How does a small protein grip a surface that offers few large, greasy side chains and plenty of positive charge? The target here is a bacterial SRPBCC domain-containing protein. Its binding site spans a sheet, where small residues and polar groups lie among lysines, arginines and a few aromatic rings, and an arginine-rich stretch near the N-terminus. A partner must cover this surface while making up for the hydrogen bonds to water that it displaces.

Target sequence: MTVGYQRIKGLREQGQRRSGEYEASKSRTLPVSLTKLYRAFSQPRLQSQWLPDVTLAVRSATPNKYIHITWEDGTSVDAGFTSKARSKAQVAVQHRKLQSKEAANRMKQYWTERLDALAEMLAPGGNGKS

The starting design is a helical minibinder of 81 residues: SRVRRLMEDALDSLEYMRREEPDPKVDALFNRLKRIYGGPPVDRRPLRSFVRRVQRYVADSDDDVNPNLVILMKRIEEYLQ

A model of the two together, with the target as the first chain:
Amino acid sequence: MTVGYQRIKGLREQGQRRSGEYEASKSRTLPVSLTKLYRAFSQPRLQSQWLPDVTLAVRSATPNKYIHITWEDGTSVDAGFTSKARSKAQVAVQHRKLQSKEAANRMKQYWTERLDALAEMLAPGGNGKS
Amino acid sequence: SRVRRLMEDALDSLEYMRREEPDPKVDALFNRLKRIYGGPPVDRRPLRSFVRRVQRYVADSDDDVNPNLVILMKRIEEYLQ
């Protein structure tokens, strides 16, 4: 267990686990409705457009609020959705059960890039039609 | 307990946010959760109200709010179901 390592920076890091596992997190606010943002995560056809080459399983979901995902490597991903306006919503992604700081850094970069791709897909004139 | 660990993680997230940028709204959220955390046993009504207050703060913010805090609220909300 590596609890001490996760607490080295204390209150400056994105939510470290007490179990010695690592987490990576990223959020993004997009100019889309809450429902449209949620569908991009919950509908396989839309999901595959911005998360290509990933095998994942939705374990449970509360519509427009929250999705629990098992990632292809057995790690866990949680996505939470918050409406800010009729056409403005935030998604927060937390990737848990990562086994090292290096894995967490990789996944933070990965989610940064994927959420940028999601933003492009959902933008006006974006490729949400394919 | 599981809910106490979730509250501890949320306090850590709020403290991190305070250190990055002073914000009276974040200070108020931190102090409210700290009071709920300090009371044995954990009272579900104040905790549910706290979750709603954080969600309103997220909804009202122009910027992306700390993703760990957002997810922790969803987890606490599930606990309270």

All structures and effects on binding described here come from computation, and none has been tested experimentally. Each variant carries one replacement in the binder and is compared with the baseline, the best design up to that point.

According to the prediction, changing aspartate 9 to asparagine in the first helix leaves the binder no better or worse at holding the target. Asp9 only grazes the target's Arg17 and Arg18, while the neutral amide rests against Arg17. Elsewhere, the binder's Val65 loses a backbone hydrogen bond to target Ser27. The charge seems to contribute little, and the starting design remains the baseline.

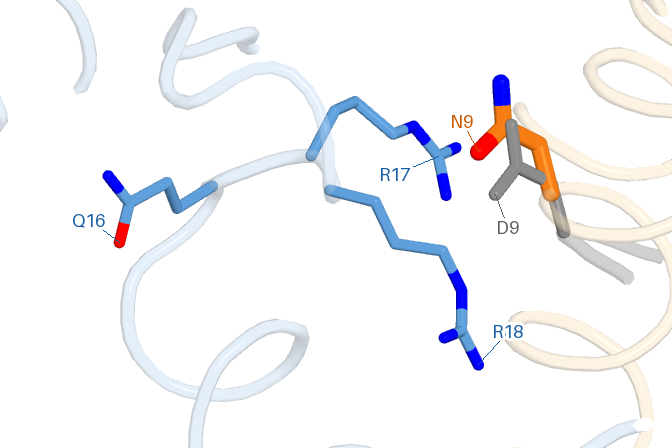
Aspartate 9 to asparagine near target Arg17 and Arg18, with the old side chain in gray, the new one in orange and target residues in blue. In every panel, a dashed line is a polar contact in that particular model; the text goes by what most predictions agree on, which may be fewer bonds.

Replacing aspartate 63 with asparagine, in the loop before the fourth helix, spares the predicted affinity. Both residues hydrogen-bond to the target's Lys84 through the backbone, which probably explains why the side chain's charge matters so little. The baseline is unchanged.

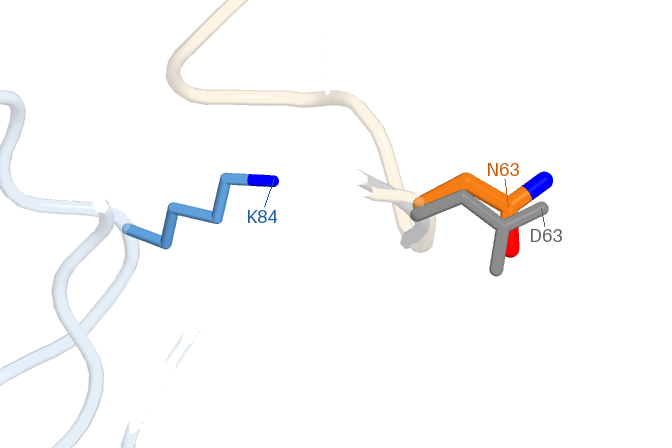
Aspartate 63 to asparagine beside target Lys84.

A variant that changes glutamate 8 to asparagine matches the baseline in modeled binding. This first-helix position gives up a salt bridge with target Arg18 and settles against target Tyr5 and Ile8. The new packing may offset the loss, or the ion pair may be worth little in competition with water. Glu8 stays.

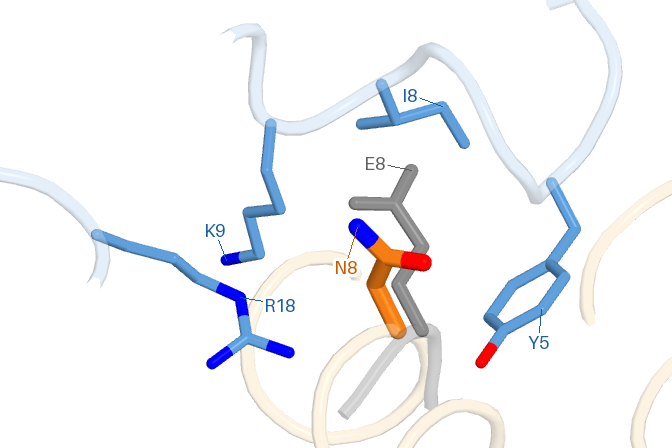
Glutamate 8 to asparagine among target Tyr5, Ile8 and Arg18.

For tyrosine 16 to glutamate, also in the first helix, we expect stronger binding than the baseline's. The tyrosine hardly reaches the target's Glu13, whereas the glutamate forms a salt bridge with target Arg12. Nearby, the binder's Asp12 gains packing against target Tyr5 and Arg12, and its Glu8 against Arg18. The benefit could come from the new charge or from removing a bulky, poorly engaged ring and letting the helix settle. This variant becomes the baseline.

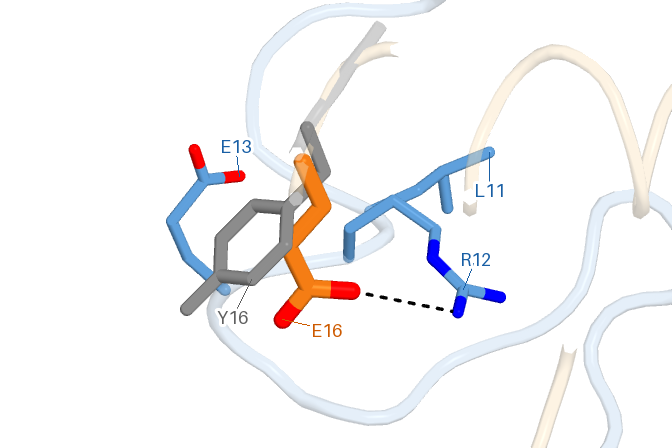
Tyrosine 16 to glutamate near target Arg12 and Glu13.

If aspartate 64 is changed to methionine in the loop before the fourth helix, binding is predicted to weaken greatly. Asp64 lies against the target's Ser27, Arg28 and Thr29, hydrogen-bonding to both the side chain and the backbone of Thr29. Methionine still touches Ser27 and Arg28 but makes neither bond. Although the binder's Val58 gains a backbone bond to target Lys84, its Asp63, Val65 and Glu78 lose hydrogen bonds to Lys84, Gln90 and His68, respectively. The short carboxylate appears to anchor the loop, and it is retained.

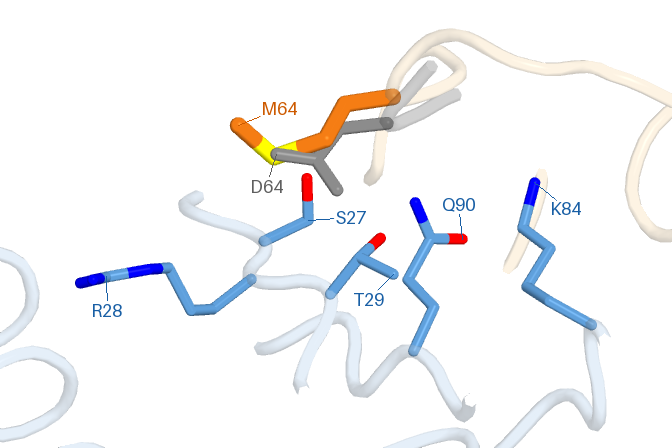
Aspartate 64 to methionine beside target Ser27, Arg28 and Thr29.

By the model's estimate, changing glutamate 78 to glycine near the end of the fourth helix makes little difference to the binder's hold. The hydrogen bond to target His68 disappears, and glycine finds no lasting contact. That bond is apparently dispensable, but removing it brings no advantage, so the baseline stands.

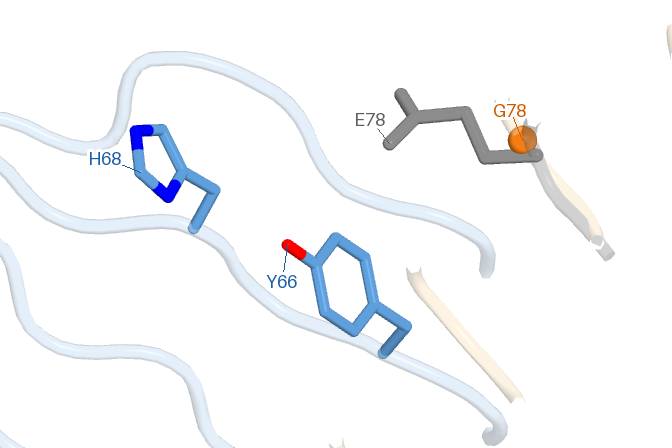
Glutamate 78 to glycine near target Tyr66 and His68.

Changing glutamate 78 to asparagine likewise preserves the computed affinity. The shorter amide loses the bond to target His68 and only brushes Tyr66, while the binder's Arg75 comes to rest against target Arg96. Together with the glycine result, this suggests a permissive position. Glu78 is kept.

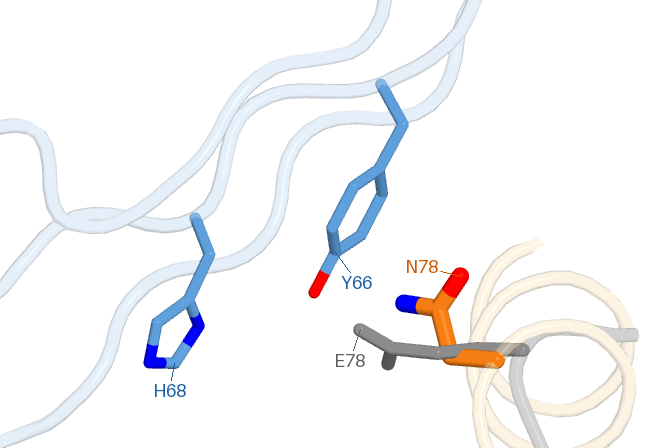
Glutamate 78 to asparagine near target Tyr66 and His68.

With serine 13 changed to threonine in the first helix, the binder is predicted to outperform the baseline. Either hydroxyl-bearing residue hydrogen-bonds to target Arg12. The differences lie far away, where the binder's Val58 and Asp62 gain backbone bonds to target Lys84 and Lys88, and its Arg75 packs against Arg96. Threonine's extra methyl group might subtly shift how the binder sits, but the local contacts do not explain the gain. Thr13 joins Glu16 in the baseline.

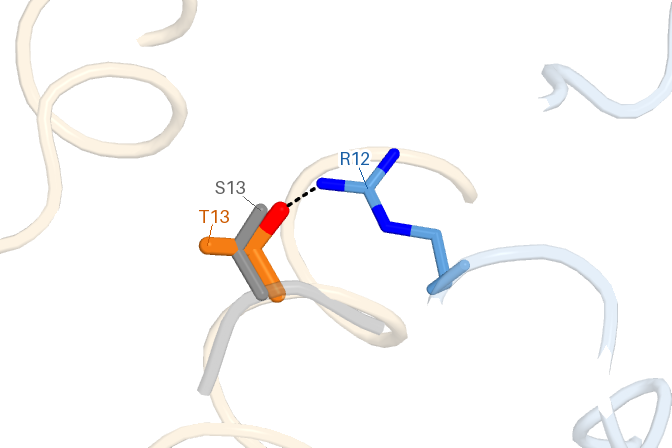
Serine 13 to threonine beside target Arg12.

For proline 67 to phenylalanine, at the start of the fourth helix, expected binding is far weaker than the baseline's. Proline nestles against the target's Ser25, Lys26, Ser27 and Ala92. With phenylalanine, the modeling finds no reliable bound arrangement, so its contacts cannot be interpreted. Plausibly the large ring does not fit so close to the sheet, and the helix also loses a residue well suited to its first turn. Pro67 stays.

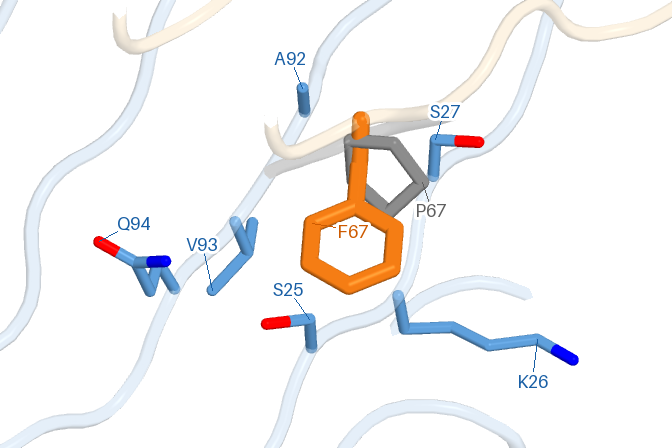
Proline 67 to phenylalanine by target Ser25, Lys26, Ser27 and Ala92.

If the neighboring asparagine 68 is changed to phenylalanine, modeled binding falls sharply. Asparagine hydrogen-bonds to the target's Ser25 and Gln94. The ring presses against both and reaches target Arg12 and Glu23, but it cannot replace those bonds. The binder's Val58 and Asp62 also lose their backbone bonds to the target. Covering polar groups without satisfying them is the likely cost, a reminder that touching more surface need not help. Asn68 is retained.

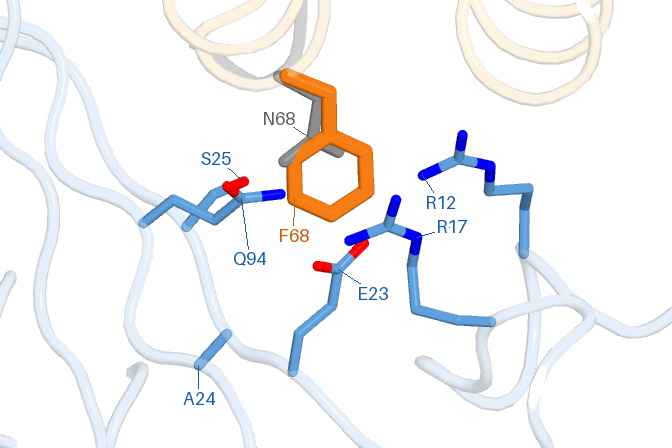
Asparagine 68 to phenylalanine among target Arg12, Glu23, Ser25 and Gln94.

The prediction for arginine 19 to isoleucine, in the first helix, is a binder that holds the target about as well as before. Arg19 forms a salt bridge with target Glu13 but also lies near the like-charged Arg7. Isoleucine gives up both interactions and merely skims Arg7, while the binder's Glu16 engages target Arg12 and its Tyr37 meets target Gly4. Attraction and repulsion may roughly cancel here. The baseline keeps Arg19.

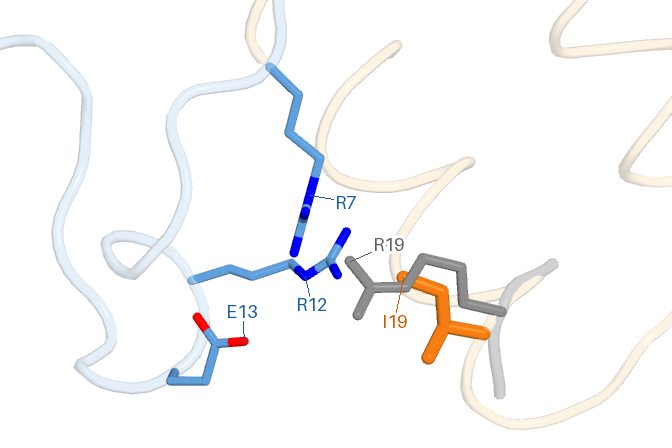
Arginine 19 to isoleucine near target Arg7 and Glu13.

Changing aspartate 62 to lysine leaves the predicted affinity intact. Despite the charge reversal, this loop residue keeps its backbone hydrogen bond to target Lys88, and the binder's Glu16 picks up a salt bridge with target Arg12. As at position 63, the main chain seems to do the work. The replacement is not carried forward.

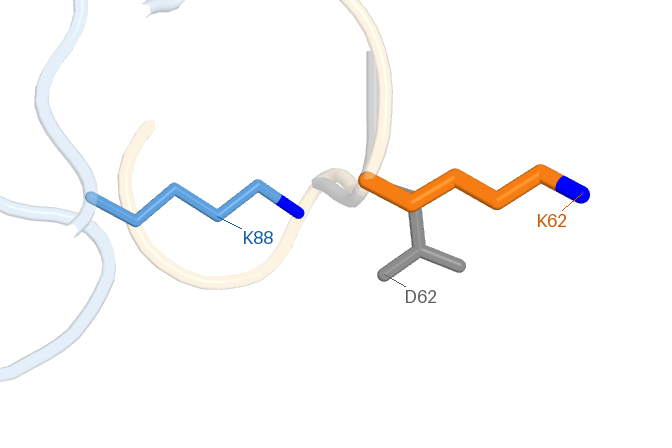
Aspartate 62 to lysine beside target Lys88.

A variant changing lysine 74 to phenylalanine in the fourth helix surpasses the baseline in computed binding. Lysine leans on the target's Tyr66 and hydrogen-bonds to the backbone of Phe81. Phenylalanine trades that bond for broader packing against target Lys65, Tyr66, Gly80 and Phe81. The binder's Glu77 also gains a salt bridge with Lys65, and its Arg19 and Tyr37 pack against target Arg7 and Gly4. Because glycine has no side chain, Gly80 probably leaves room for a flat ring beside Tyr66, and removing a positive charge near Lys65 may also help. Phe74 enters the baseline.

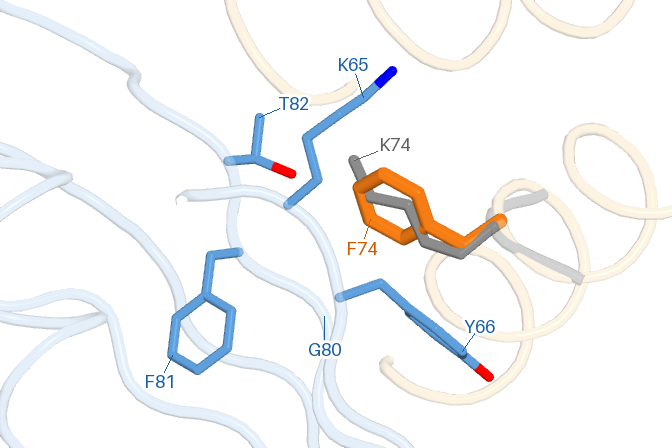
Lysine 74 to phenylalanine against target Lys65, Tyr66, Gly80 and Phe81.

For aspartate 9 to asparagine in this new background, we expect binding on par with the baseline's. Asp9 now forms a salt bridge with target Arg17 as well as packing against it. Asparagine keeps only the packing, and the binder's Arg19 stops packing against target Arg7. Even with a partner in reach, this charge appears optional. The baseline is unchanged.

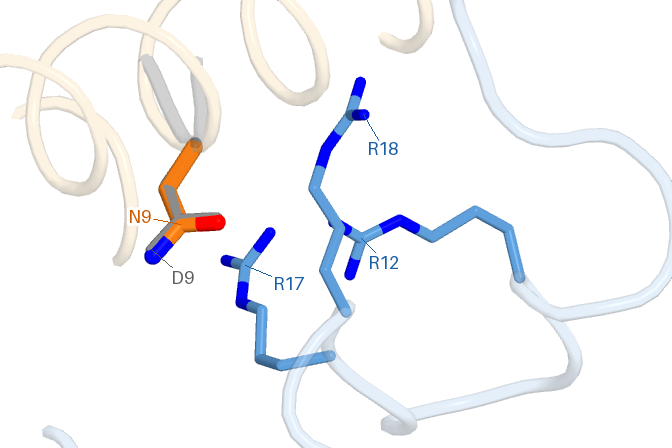
Aspartate 9 to asparagine near target Arg12, Arg17 and Arg18.

If aspartate 12 is changed to asparagine in the first helix, binding is predicted to stay about the same. The aspartate looks important: it hydrogen-bonds to target Tyr5, packs against Tyr5 and Arg12, and pairs with Arg18. Asparagine makes only glancing contact with target Tyr5 and Ile8. The binder's Glu8 and Asp9 lose packing too, though its Arg19 escapes the repulsion of target Arg7 and its Val65 regains the bond to Ser27. The contacts do not readily explain so little effect. Asp12 stays.

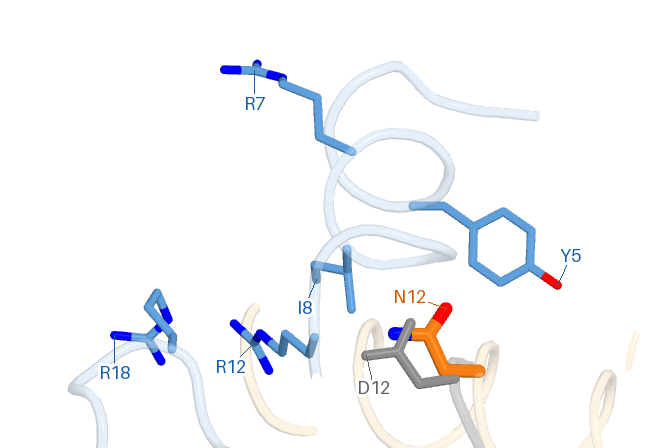
Aspartate 12 to asparagine among target Tyr5, Ile8, Arg12 and Arg18.

According to the model, changing glutamate 16 to asparagine neither tightens nor loosens the binder's hold. The salt bridge with target Arg12 vanishes, and asparagine has no stable partner. The binder's Glu8, Asp9 and Leu11 lose packing, while Asp9 pairs with target Arg18 and Val65 bonds to Ser27. The earlier gain at position 16 may therefore owe more to removing tyrosine than to adding charge, although the background has since changed. Glu16 is kept.

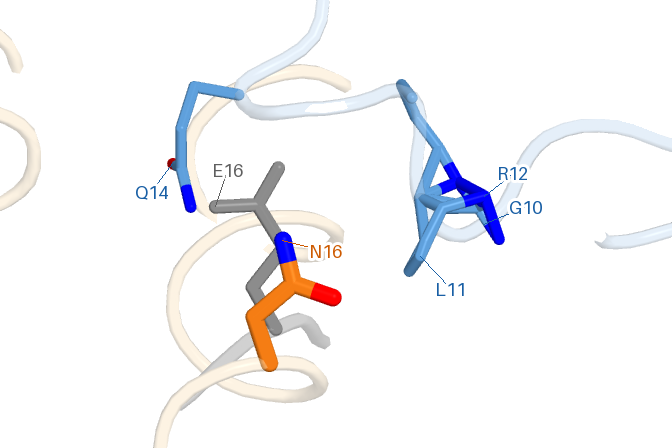
Glutamate 16 to asparagine near target Arg12.

The best design overall combines serine 13 to threonine, tyrosine 16 to glutamate and lysine 74 to phenylalanine. It is predicted to bind far better than the starting design, with a confidently modeled interface.

Final sequence: SRVRRLMEDALDTLEEMRREEPDPKVDALFNRLKRIYGGPPVDRRPLRSFVRRVQRYVADSDDDVNPNLVILMFRIEEYLQ

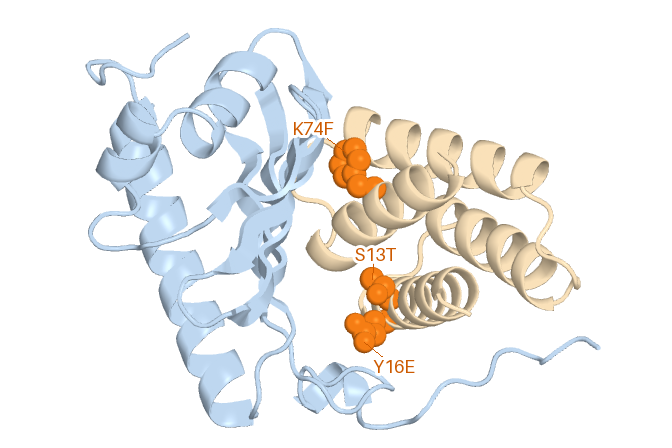
The final complex, with the target in pale blue, the binder in pale orange and the side chains that differ from the start as orange spheres.

The predictions favor a binder whose fourth helix and preceding loop fit closely against the target's sheet. They call for a short hydrogen-bond acceptor at binder position 64 facing target Thr29, a compact proline at 67 against Ser25 through Ser27, and a small amide at 68 bonding to Ser25 and Gln94. Large hydrophobic side chains are best avoided at these positions, whereas an aromatic ring is favored at 74, beside target Tyr66 and Gly80. The binder's Val70 and Ile71 add nonpolar packing around target Ala92, though no variant tests them.

Along the first helix, the predictions prefer threonine to serine at 13 and a smaller polar residue to tyrosine at 16, both near target Arg12. Acidic residues complement the target's arginines, yet no single charge tested on this helix appears essential. Positions 62 and 63, which bind through the backbone, and position 78 also tolerate change. The modeled interface depends most on a close fit and satisfied hydrogen bonds at the sheet, with bulk added only where there is room for it.